Designing a minibinder against 6-carboxy-5,6,7,8-tetrahydropterin synthase

The target is bacterial 6-carboxy-5,6,7,8-tetrahydropterin synthase: MEEIELSKTFGFEAAHFLPNVPEGHKCKRMHGHSFRFAVYLKGEIDPHTGWIMDFGELKSIVKPILDEHLDHYVLNDVPGLENPTSENIAVWLWNQLKPKLPLLDKITLYETCTSSCVYRGPKK

The starting binder is: GSGLSEAEVERLQRALVREYMAEYSFKYDATPRERRQLVPLFREAAREYAEGGLTFEEFKNLLVGASMQVKRENQ

Folding the sequences together gives this model.
């Protein structure tokens, strides 16, 4: 059976500050980004439907998490994101999504168009 | 350093605050109270930009941050 990687990109706008960077660092100030991230699923093609998962269903799982917790919020107020680096945001997203998306294989987070963080879940 | 005189910095600062207060007040549906809270934050960011201490992108990121901070404080 063929194994396929499927992905969908999502975005949210949020503000944050990084409390533990050195004094005078620009990121210590409250600032905002248009964050982008991609959710990667890995699995076998369902021989009946021909897909791994419906993209609409994937959206219906991911969007409520964004709308309820991240989009238009100050990330530092989100439990578990008191130090909201790109790395910690990626791990937080994984922890929210993995129970609902058993096929989740990778998250890539873009804080800017040129900077990204990739998280593949905890080591086995 | 921008190389601008103090008068030029002040003129640019006022122009930026006027322009971006209008845009962001609309974008974030700011109440009159929230607009008053945003003004000093926008003035600070605009002056830093006018003095050459920020890129234009960094300036805009601070405005997003300020807008969301003010919405949070008025929930």
């Amino acid at each position: 059976m063929e194994e396929i990687e499927l992905s969908k990109t999502f975005g949210f706008e949020a503000a944050h500050f990084l409390p533990n960077v050195p004094e005078g660092h620009k990121c210590k100030r409250m600032h905002g980004h248009s964050f982008r991230f991609a959710v990667y699923l890995k699995g076998e093609i369902d021989p009946h439907t021909g897909w791994i998962m419906d993209f609409g269903e994937l959206k219906s799982i991911v969007k409520p998490i964004l709308d309820e917790h991240l989009d238009h919020y100050v990330l530092n107020d989100v439990p578990g994101l008191e130090n909201p680096t790109s790395e910690n945001i990626a791990v937080w997203l994984w922890n929210q999504l993995k129970p609902k998306l058993p096929l989740l294989d990778k998250i890539t987070l873009y804080e800017t168009c040129t900077s990204s963080c990739v998280y593949r879940g905890p080591k086995k | 350093g921008s190389g601008l005189s103090e008068a030029e910095v002040e003129r640019l600062q006022r122009a930026l605050v006027r322009e971006y207060m209008a845009e962001y007040s609309f974008k974030y549906d700011a109440t009159p109270r929230e607009r008053r809270q945003l003004v000093p934050l926008f003035r600070e960011a605009a002056r830093e930009y006018a003095e050459g201490g920020l890129t234009f992108e960094e300036f805009k990121n601070l405005l997003v941050g300020a807008s969301m901070q003010v919405k949070r404080e008025n929930q």

All structures and binding outcomes described here are computed predictions rather than measurements.

The first trial makes Y28→N in helix 1 of the binder, and predicted binding is weaker. The tyrosine hydrogen-bonds to target E13 and rests against target H72, whereas the asparagine variant cannot be placed reliably on the target. Asparagine can form hydrogen bonds, but it probably lacks the reach and the ring this position needs. The starting design remains the current lead.

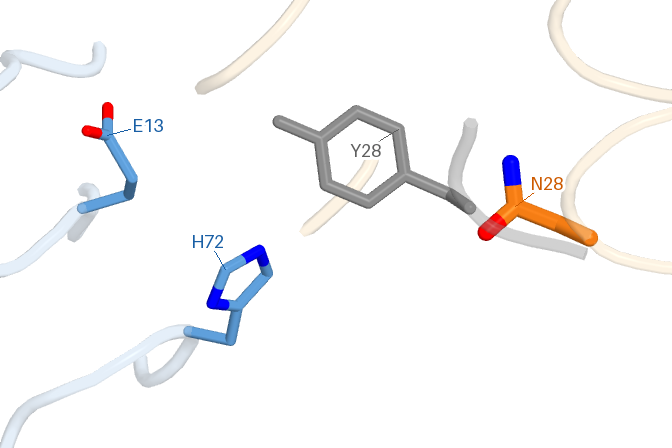
Y28→N, with the old side chain in gray, the new one in orange, and target E13 and H72 in blue. These views use one predicted model apiece and draw its polar contacts as dashes; the text counts only contacts that most of the models share.

With E44→L in helix 2, predicted affinity falls. The glutamate only grazes target R29, yet the leucine variant has no well-defined binding mode. So light a contact explains little, though a negative charge near the arginine may help at a distance.

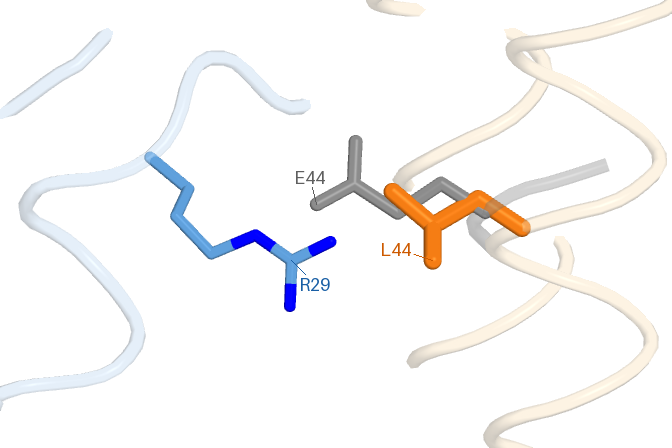
E44→L beside target R29.

Back in helix 1, Y28→E is predicted to weaken binding greatly. No dependable arrangement replaces the tyrosine's contacts with target E13 and H72. Besides removing the ring, the mutation would bring a carboxylate toward the acidic E13, which may be why it costs more than asparagine.

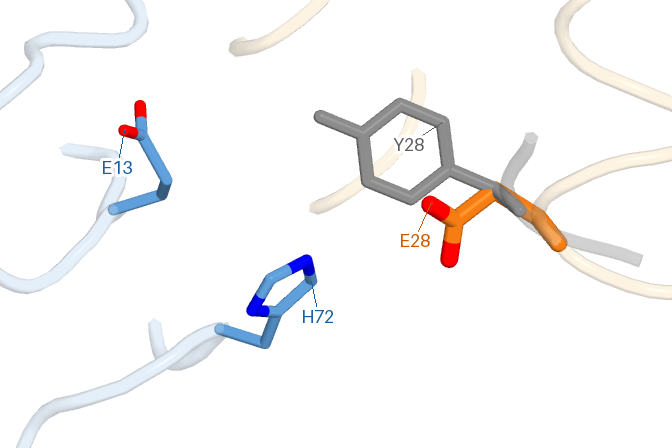
Y28→E with target E13 and H72.

In helix 3, Q69→D is expected to reduce affinity. The glutamine brushes target M30 and V74, and with aspartate the binder's placement becomes uncertain. A short, charged side chain is plausibly a poorer neighbor for these nonpolar residues than a neutral amide.

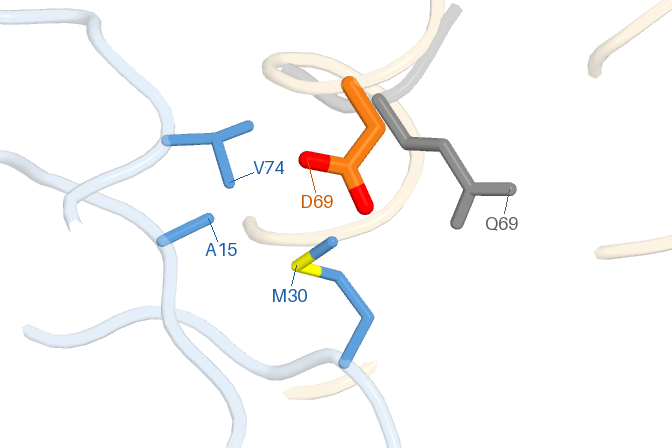
Q69→D laid onto the earlier design's pose, with target A15, M30 and V74.

The mutation E44→Y is predicted to destabilize the complex severely. The glutamate's faint contact with target R29 gives way to a complex too uncertain to interpret. Tyrosine and leucine both remove the negative charge, and the bulk of the ring may add a further penalty.

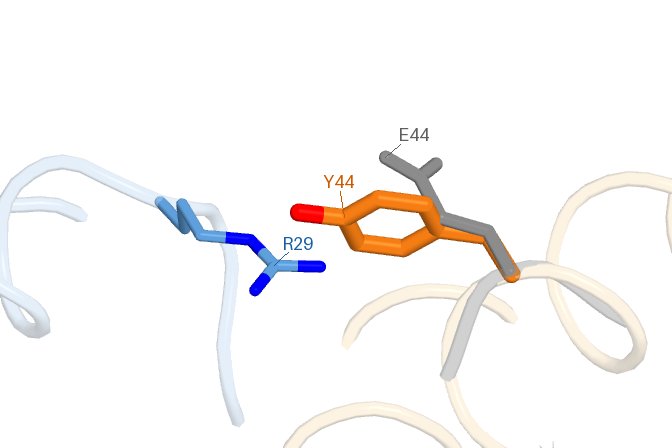
E44→Y superimposed on the earlier design's pose, near target R29.

The next trial pairs A45→I in helix 2 with L62→F in helix 3, and predicted binding is stronger. Binder A45 has no consistent partner on the target, while isoleucine just reaches R29. Binder L62 lies against that same arginine, and phenylalanine extends the contact to target K26 and H31. A backbone hydrogen bond also appears between binder G53 and target K26. An aromatic face should suit a histidine ring and the long stems of lysine and arginine, but neither mutation is tested alone, so the gain belongs to the pair. Both are carried forward in the current lead.

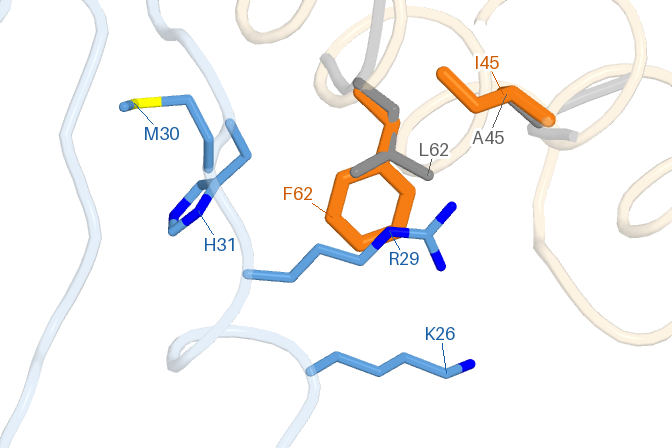
L62→F and A45→I with target K26, R29, M30 and H31.

On this background, M68→Q in helix 3 makes predicted affinity fall sharply. The methionine nestles against target E13, A14, A15 and H72, and the glutamine variant finds no convincing fit. The two side chains are similar in length, so the likely problem is a polar amide shielded from water against the alanines.

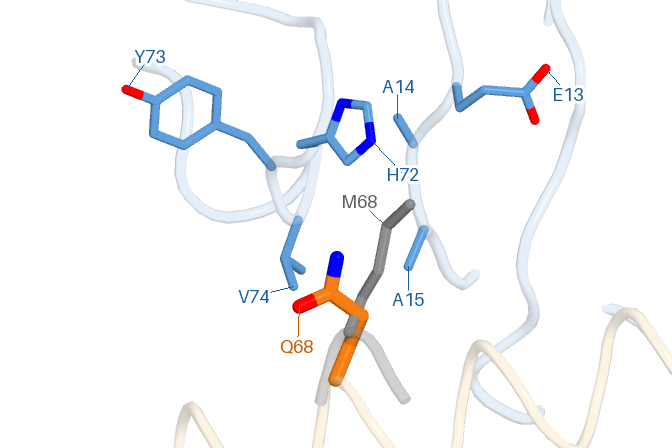
M68→Q among target E13, A14, A15, H72, Y73 and V74.

Y28→E is now tried on the current lead, and predicted binding is much weaker. Here the tyrosine leans on target H72 without a steady hydrogen bond to E13, yet replacing it again leaves the binding mode unresolved. This suggests that the tyrosine's value goes beyond its hydroxyl.

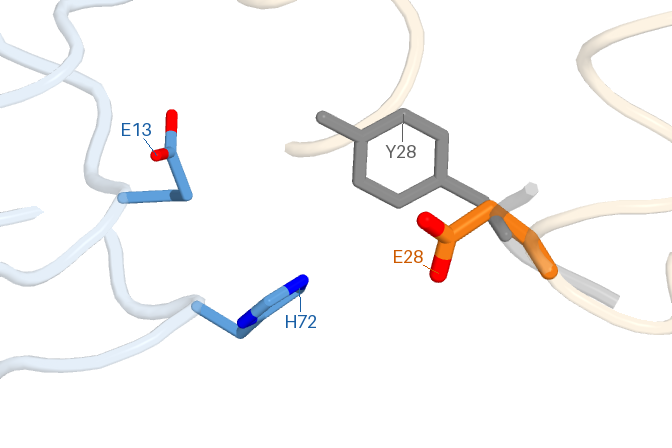
Y28→E next to target E13 and H72.

The mutation F62→D is expected to reduce affinity substantially. The phenylalanine covers target K26, R29 and H31, while the aspartate variant cannot be positioned with confidence. An acid might look attractive beside these basic residues, but this spot appears to need nonpolar surface, which aspartate cannot supply.

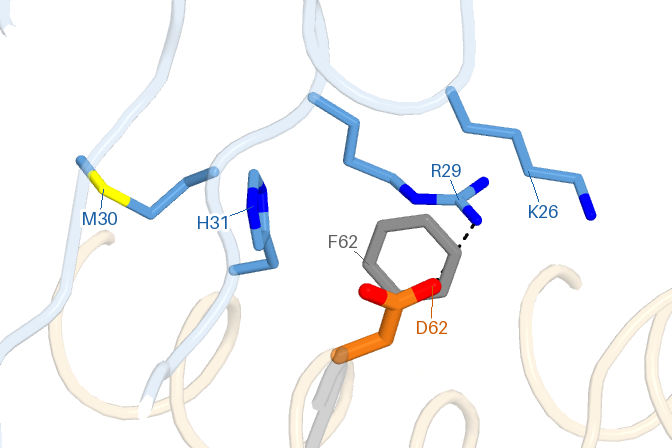
F62→D facing target K26, R29, M30 and H31.

Combining N61→Q and M68→V in helix 3 leaves predicted affinity about the same. Binder residue 61 keeps its main-chain hydrogen bond to target G32, while its packing shifts from G32 to H33. Of the methionine's partners, valine retains only target A15, but it picks up Y73, and binder R72 gains packing against target D77. A smaller hydrophobic residue seems tolerable at 68, although the mutations could be offsetting each other. Neither is kept.

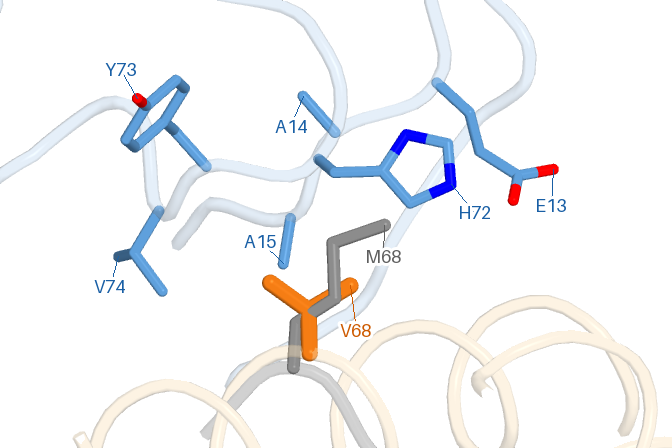
M68→V with target E13, A14, A15, H72, Y73 and V74.

Shortening an acid in helix 2, E48→D, is predicted to weaken binding. Both side chains form a salt bridge with target R29, so the contacts do not explain the difference. Glutamate's extra methylene may allow a better geometry.

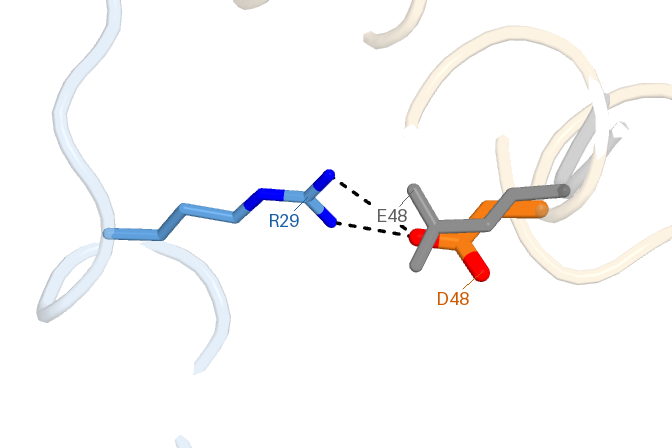
E48→D opposite target R29.

With E58→L in helix 3, predicted binding is essentially unchanged. The glutamate lies along target K26 and forms a salt bridge with it, whereas leucine keeps only the packing. Either the charge pair contributes little or the added nonpolar surface makes up for it. The current lead retains E58.

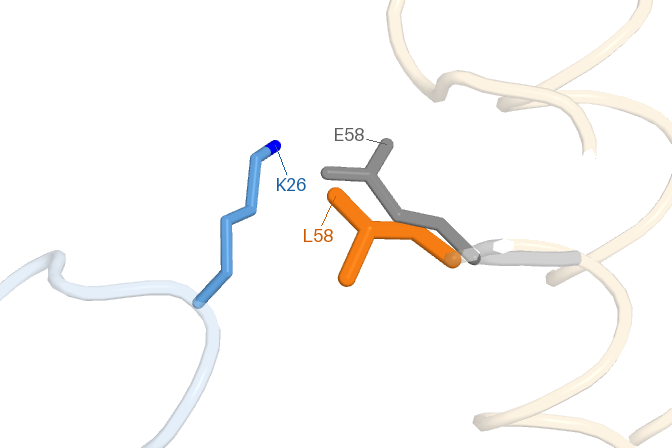
E58→L alongside target K26.

In the loop between helices 2 and 3, L54→K is predicted to destabilize the complex. The leucine sits against target K26, but lysine gives this up and merely skims target R29. K26 also loses its hydrogen bond to binder G53 and its contact with binder F62. A positive charge probably fits poorly beside these basic residues and loosens the neighboring packing.

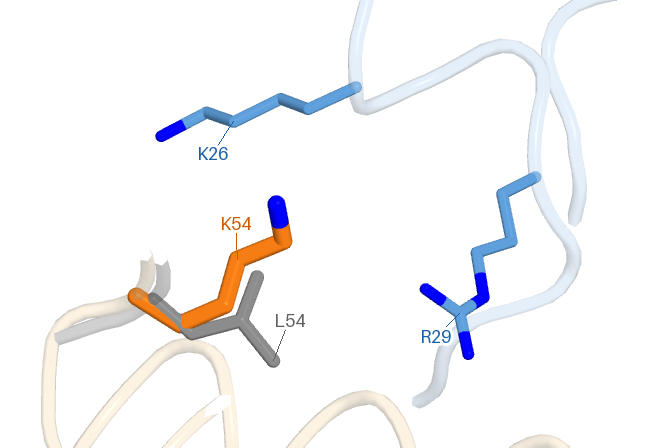
L54→K near target K26 and R29.

The mutation G65→T in helix 3 brings a large fall in predicted affinity. The glycine lies in light contact with target A15, M30, H31 and G32, and with threonine no reliable complex emerges. The helix seems to pass so close to the target here that a branched side chain has no room.

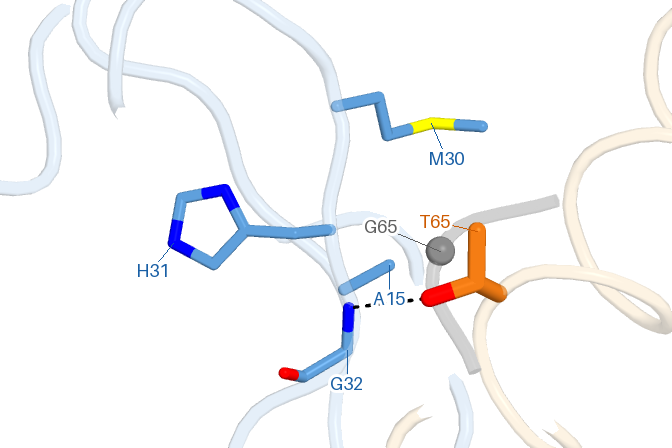
G65→T with target A15, M30, H31 and G32.

At the loop glycine, G53→E is expected to enhance affinity. Old and new residues make the same backbone hydrogen bond to target K26, so no added contact accounts for the gain. Glutamate may complement the positive charge of this region, or make the loop less flexible. The mutation joins the current lead.

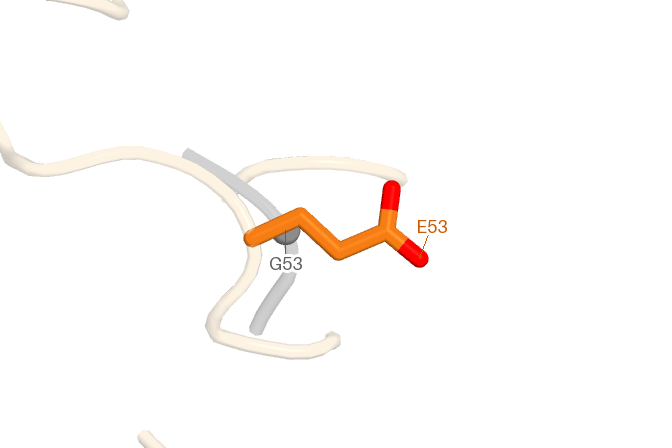
G53→E, with no target residue close enough to be drawn.

Next, M68→I is predicted to strengthen binding. Isoleucine preserves the methionine's contacts with target E13, A14, A15 and H72 and adds Y73, while binder F62 now also meets target M30. Valine reaches Y73 too, so branching near the backbone may provide that contact, with isoleucine's extra carbon holding the rest of the patch. Together with the glutamine result, this points to a hydrophobic site that is sensitive to shape. This variant becomes the current lead.

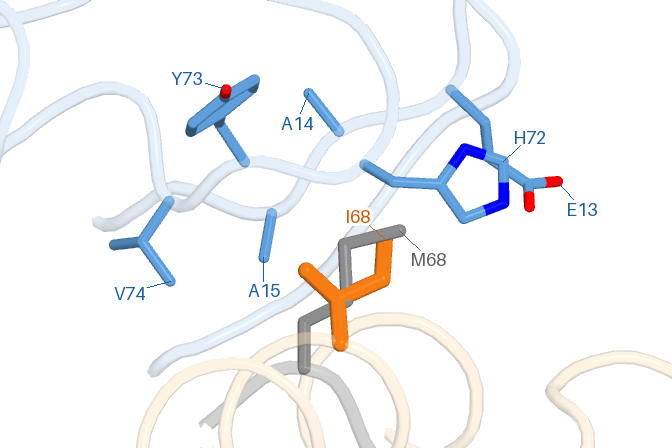
M68→I amid target E13, A14, A15, H72, Y73 and V74.

With F62→R, predicted binding is far weaker. The ring spans target K26, R29, M30 and H31, whereas arginine keeps only R29 and sets like charges close together. Binder L54 and E58 lose their packing against target K26, and binder V64 parts from target E13. A new salt bridge from binder E44 to target R29 does not compensate. Since either charge fares badly at 62, lost hydrophobic packing is the likely common cause, compounded here by repulsion.

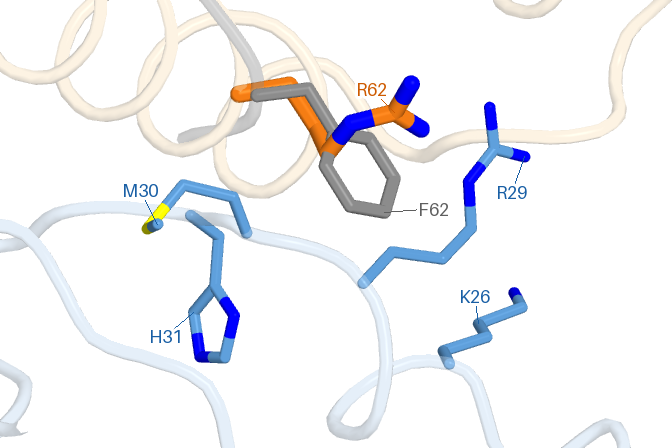
F62→R with target K26, R29, M30 and H31.

Trimming a side chain in helix 3, N61→A, leaves predicted affinity roughly level. The hydrogen bond to target G32 survives, as it involves only main-chain atoms. Alanine gains contact with target H31, while binder F62 loses target M30 and binder V64 loses target E13. As with glutamine, the backbone seems to matter more here than the side chain. The mutation is not carried forward.

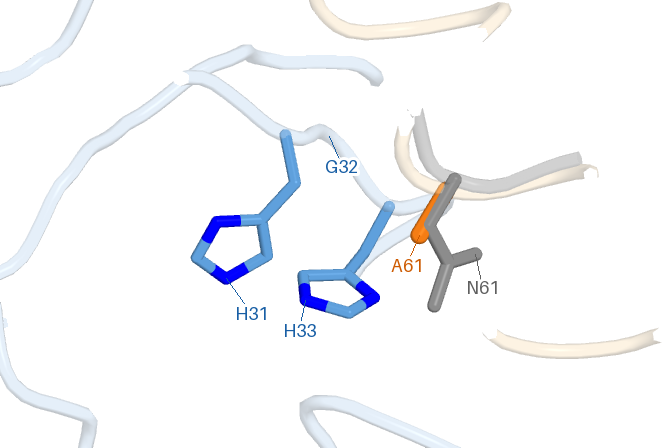
N61→A beside target H31, G32 and H33.

The best design of the series carries A45→I, G53→E, L62→F and M68→I. Its predicted binding is far stronger than that of the starting design, and its interface is modelled with confidence.

Its sequence is: GSGLSEAEVERLQRALVREYMAEYSFKYDATPRERRQLVPLFREIAREYAEGELTFEEFKNFLVGASIQVKRENQ

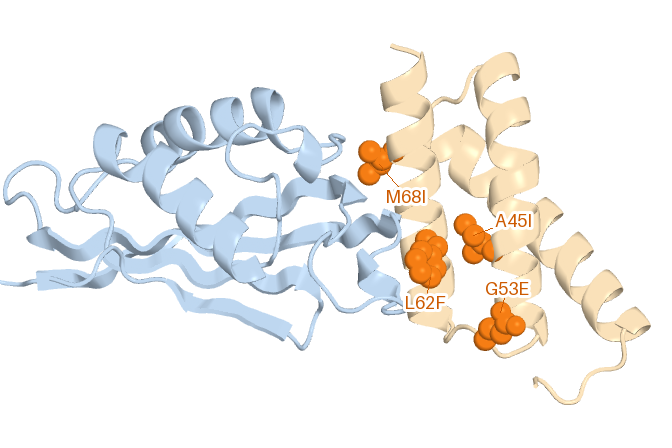
The whole final complex, with the target in pale blue, the binder in pale orange, and the side chains that differ from the start as orange spheres.

Against this target, the predictions favor two hydrophobic anchors on binder helix 3. One is an aromatic ring at 62, introduced together with isoleucine at 45, lying across target K26, R29, M30 and H31. The other is an aliphatic residue at 68, with isoleucine the best of those tried, against target E13, A14, A15, H72 and Y73. Between them, glycine at 65 appears to allow a close approach. Binder position 61 bonds to target G32 through its backbone and accepts different side chains. On helix 1, the predictions favor tyrosine at 28 against target E13 and H72, next to a salt bridge from binder K27 to E13 that no trial tests.

Around target K26 and R29, the predictions favor glutamates at binder positions 44, 48 and 53 and leucine at 54, while 58 takes either glutamate or leucine. They argue against a charge of either sign at 62, a polar amide at 68, asparagine or glutamate at 28, leucine or tyrosine at 44, aspartate at 48 or 69, a positive charge at 54, and added bulk at 65.